# Varying a helical minibinder against a DUF4411 family protein

The target is a DUF4411 family protein from Hyphomicrobiales, or possibly one domain of it: MAGPKTIYVIDTSSIIKWHVEEYPPSIFEKLVYRIEELIVQGRLKSPRAVFDEARPGDDCHDWCKNQTDLFVEESTSVQTIVRELMKTHHNTKKPHKGISGADPFVIAMAKDGGQHWKVVADEHPGSAENRKIPYVCNAESVECITFKGMILSEGWKF

The starting design is a 70-residue minibinder: NDDDDNEDDDEKDAELFEAFMAEFAMLDAEEAALAAAEGGGRRLRRFRRMAARLQRLFLRYFRRLKRRRQ

The site includes a helical stretch of the target carrying Gln79, Val82, Arg83 and Met86, then a loop running from His90 through Pro95 and His96 to Gly101. Asp103 and Phe105 follow, with Glu53 and Glu74 nearby. The binder meets this surface with two helices.

All structures and binding outcomes here are computer predictions, not measurements. Each variant is compared with the reference, the best design up to that point.

## R69L

The predicted verdict on R69L is a loss. Arg69, on the binder's second helix, hydrogen-bonds to the target's Ser100 and Gly98 backbone and forms a salt bridge with Asp103. Leucine can do none of this and keeps only the packing against His96. The pose shifts, and binder Asp10 loses its contacts with the loop. This spot seems to need a polar tip.

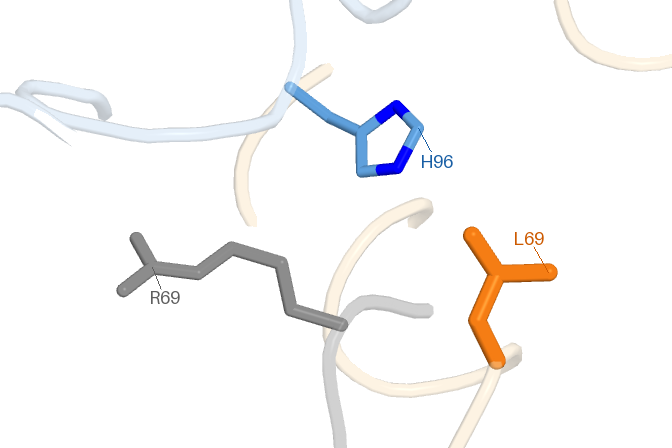
R69L near His96, with the old binder laid onto the new pose, the old side chain in gray, the new one in orange and target residues in blue. These views use one predicted model apiece and draw its polar contacts as dashes; the text follows the consensus of the predictions, so the two can differ.

## F62W

In the modelled complex, F62W reduces affinity. Phe62, on the second helix, nestles among the target's Val82, Met86, Gly101, Pro104 and Phe105, and its backbone hydrogen-bonds to that of Gly101. Tryptophan gives all this up for packing and a hydrogen bond at Pro95, and the pose shifts. The double ring is probably too large for the pocket.

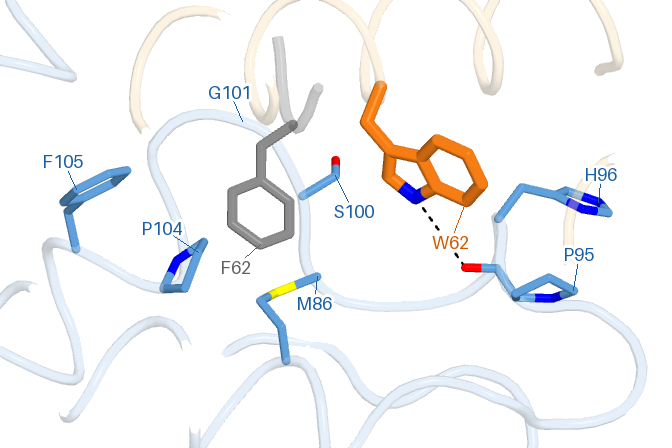
F62W with target residues including Met86, Pro95, Gly101 and Phe105.

## F17Y

With F17Y built in, the binder is expected to be a far looser partner. Phe17, on the first helix, rests against the target's Met86, His90 and Thr92. Tyrosine adds only a hydroxyl, which may be hard to accommodate there, but the variant has no reliable pose in which to check.

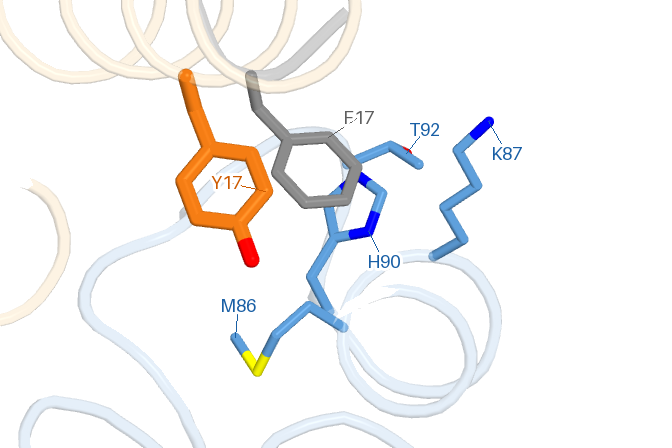
F17Y with the target's Met86, Lys87, His90 and Thr92.

## D10G

D10G severely compromises predicted affinity. Asp10, on the first helix, lies against the target's Pro95 and hydrogen-bonds to His96. Glycine removes that side chain and tends to loosen helices. Either effect could matter, and the complex can no longer be modelled with confidence.

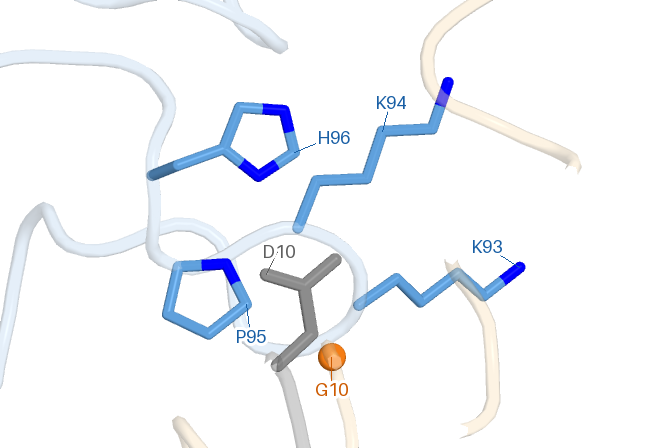
D10G beside the target's Lys93, Lys94, Pro95 and His96.

## D10L

D10L is predicted to weaken binding. Leucine suits a helix and could in principle pack against the target's Pro95, but it cannot replace aspartate's hydrogen bond to His96. Again no dependable pose emerges, suggesting that nonpolar bulk is a poor substitute for the carboxylate.

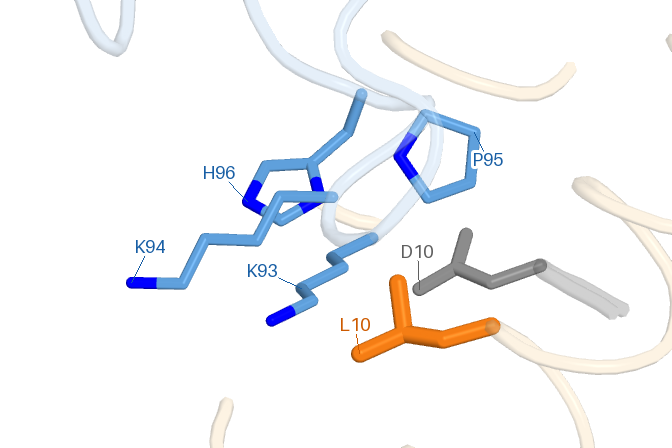
D10L beside the target's Lys93, Lys94, Pro95 and His96.

## F20L

Carrying F20L, the modelled complex appears more stable, and this variant becomes the reference. Neither residue at this first-helix position touches the target consistently. Elsewhere, binder Met21 gains packing on the target's Lys87, while binder Leu59 and Leu65 lose touch with Ala49 and His96, respectively. The contacts do not explain the gain, though a smaller side chain might let the helices settle differently.

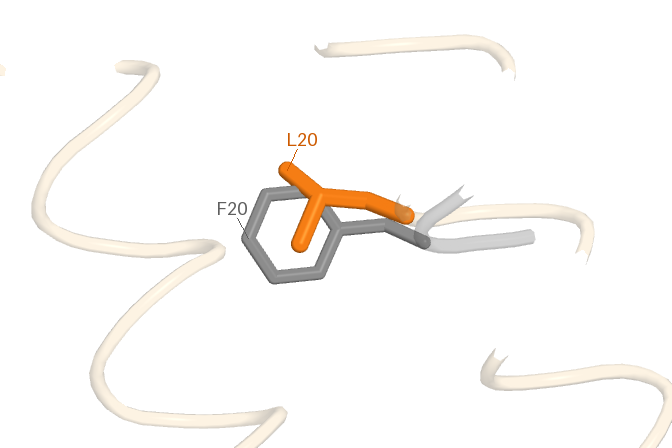
F20L, with no target residue close enough to draw.

## D13W

The computed result for D13W is a large loss. Asp13, on the first helix, packs against the target's Pro95. Tryptophan touches both Pro95 and His96, but with the binder in a different pose. The bulky ring may reach the loop only by displacing the rest of the interface.

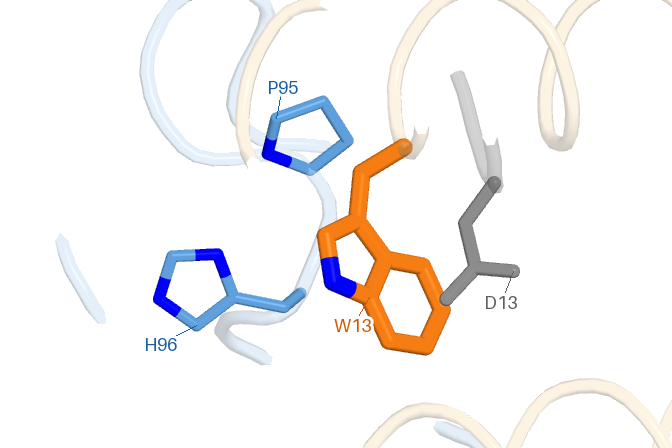
D13W with the target's Pro95 and His96.

## L59K

L59K is predicted to enhance affinity and joins F20L in the reference. Leu59, on the second helix, packs against the target's Phe105. Lysine keeps that contact and adds a salt bridge to Glu74, although binder Arg63 loses one with the target's Asp52. Lysine plausibly suits the spot because its hydrocarbon stem can lie against the ring while its charged tip reaches the acid.

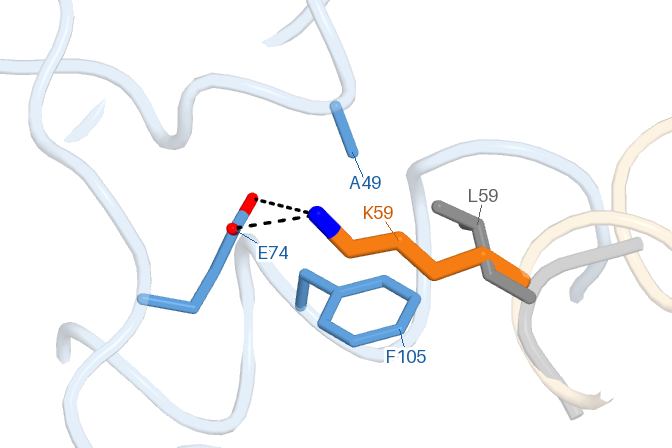
L59K with the target's Ala49, Glu74 and Phe105.

## D10E

Given D10E, the target is expected to hold the binder much more loosely. Glutamate keeps the charge and adds just one methylene, yet it makes no lasting contact, losing both the target's Pro95 and the hydrogen bond to His96. Taken with glycine and leucine, this suggests that position 10 needs a carboxylate at aspartate's particular reach.

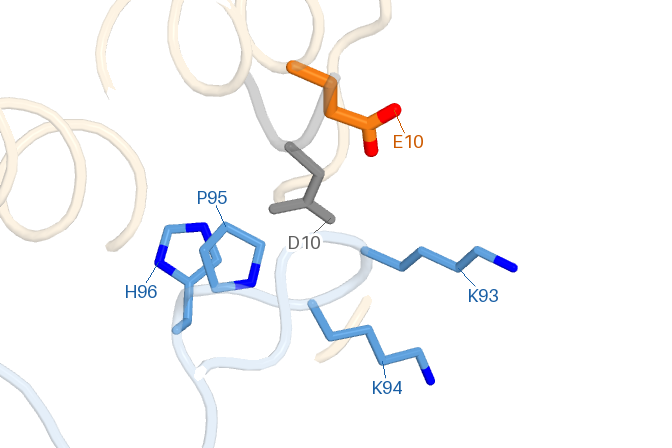
D10E beside the target's Lys93, Lys94, Pro95 and His96.

## F62Y

F62Y leaves predicted affinity badly compromised. In the reference, Phe62 contacts the target's Met86, Gly101, Pro104 and Phe105, whereas the tyrosine variant cannot be placed with confidence. A hydroxyl would lengthen the side chain and bring a polar group into a largely nonpolar pocket, which fits the earlier hint that room is limited.

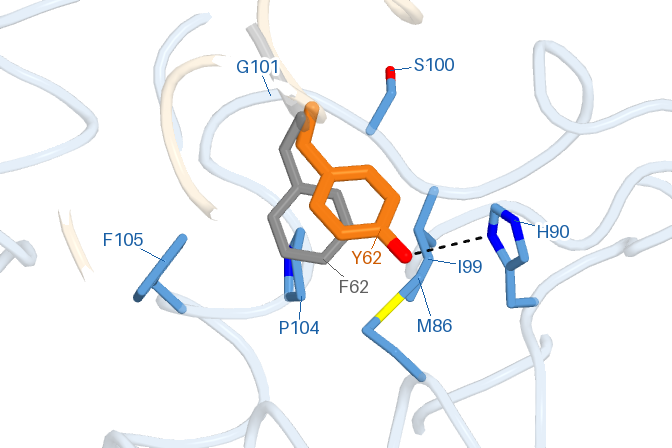
F62Y with target residues including Met86, Gly101, Pro104 and Phe105.

## F62L

The prediction is that F62L strengthens binding, so it is carried forward with F20L and L59K. Leucine loses the target's Pro104 but keeps Met86, Gly101, Phe105 and the backbone hydrogen bond. Binder Phe58 now packs on Val82 and Met86, and binder Lys66 gains a salt bridge to Asp103, while binder Met21 and Asp28 let go of Arg83.

With both larger rings faring poorly, the likely lesson is that a compact hydrophobic residue fills this pocket while letting its neighbors approach.

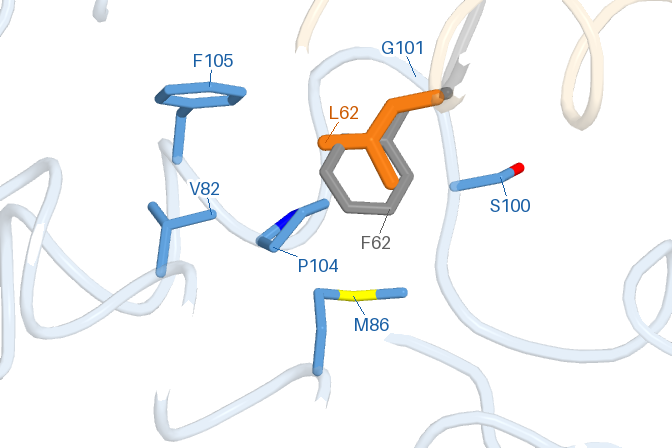
F62L with target residues including Val82, Met86, Gly101 and Phe105.

## A25E

With A25E, the modelled complex looks about as stable as the reference, and the change is not kept. Ala25, on the first helix, has no persistent target contact, while glutamate forms a salt bridge with the target's Lys87. Exposed charges already interact well with water, which may be why pairing them brings no clear benefit.

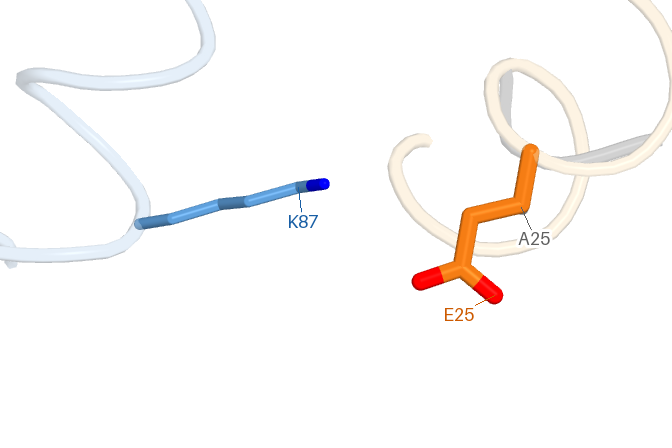
A25E with the target's Lys87.

## R68S

R68S comes out as a predicted loss. Arg68, near the end of the second helix, packs against the target's His96 and hydrogen-bonds to it, while the short serine only grazes it. Neighboring binder Arg69 also loses its links to Ser100 and Asp103, so Arg68 may help hold this whole end of the helix against the loop.

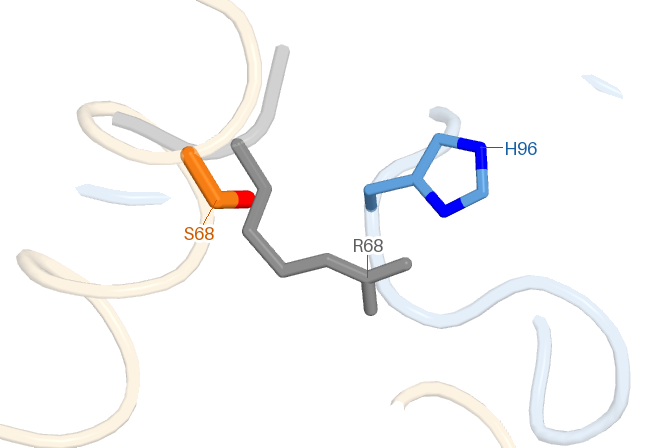
R68S with the target's His96.

## L57K

L57K is computed to be roughly neutral for affinity and is not adopted. Neither leucine nor lysine at this second-helix position engages the target steadily, which probably explains the tolerance. Elsewhere, binder Asp10 picks up packing on the target's Lys94, and binder Arg68 loses its hydrogen bond to His96.

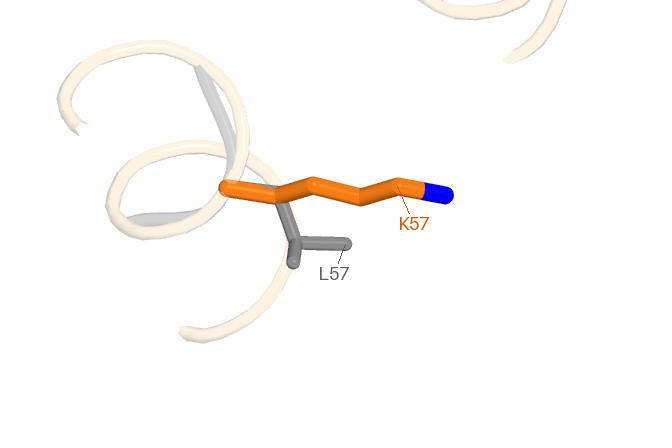
L57K, with no target residue close enough to draw.

## A51I

With A51I, the binder is expected to hold on about as tightly as before, so the reference stands. Position 51, on the second helix, makes no regular target contact with either side chain. Binder Asp28 regains its salt bridge to the target's Arg83 and binder Phe58 loses Val82, with no evident net effect.

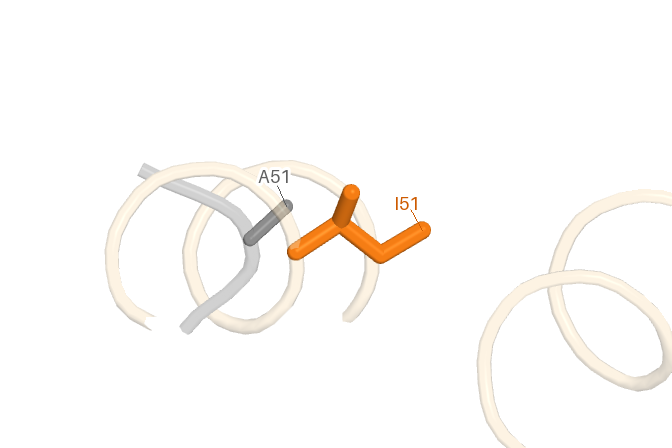
A51I, with no target residue close enough to draw.

## R69K

R69K roughly conserves predicted affinity, and the reference keeps its arginine. Lysine retains the packing on the target's His96 and the hydrogen bonds to Gly98 and Ser100, and also touches Lys97. Like arginine, it sits near the similarly charged Lys132. Its salt bridge to Asp103 is missing, as are the bonds from binder Gln55 to Arg83 and binder Lys66 to Glu53.

Set beside R69L, tried on an earlier reference, this suggests that hydrogen bonding to the loop matters more here than pairing with Asp103.

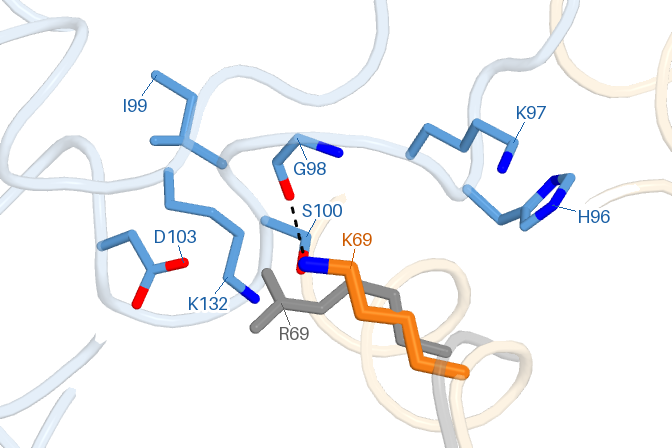
R69K with target residues including His96, Gly98, Ser100, Asp103 and Lys132.

## The best design

The best design combines F20L, L59K and F62L. It has a confidently modelled interface and is predicted to bind far better than the starting design.

Its sequence is: NDDDDNEDDDEKDAELFEALMAEFAMLDAEEAALAAAEGGGRRLRRFRRMAARLQRLFKRYLRRLKRRRQ

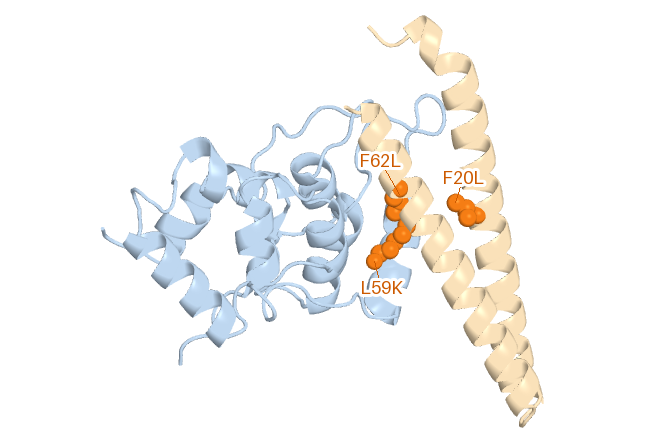
The whole final complex, with the target in pale blue, the binder in pale orange and the side chains that differ from the start as orange spheres.

## What this target wants

At the center, the predictions favor a compact hydrophobic residue at binder position 62, against the target's Met86, Gly101 and Phe105. Leucine does better than phenylalanine, while tyrosine and tryptophan do worse. Binder Phe17 also covers Met86 and is best left without a hydroxyl. Binder Phe58 and Tyr61 add contacts around it, though neither was varied.

Along the target's loop, the predictions favor polar side chains of the right length. That means aspartate at binder position 10 and arginine at 68, both bonding to His96, and arginine or lysine at 69 for Gly98 and Ser100. Shortening 68 to serine, making 69 nonpolar, putting tryptophan at 13, or replacing Asp10 even with glutamate is expected to cost binding.

Lysine is favored at binder position 59, where it meets both the target's Phe105 and Glu74, but an extra salt bridge from position 25 brings no clear predicted gain. Away from the interface, positions 51 and 57 tolerate the changes tried, and leucine is preferred to phenylalanine at 20 for reasons the contacts leave open.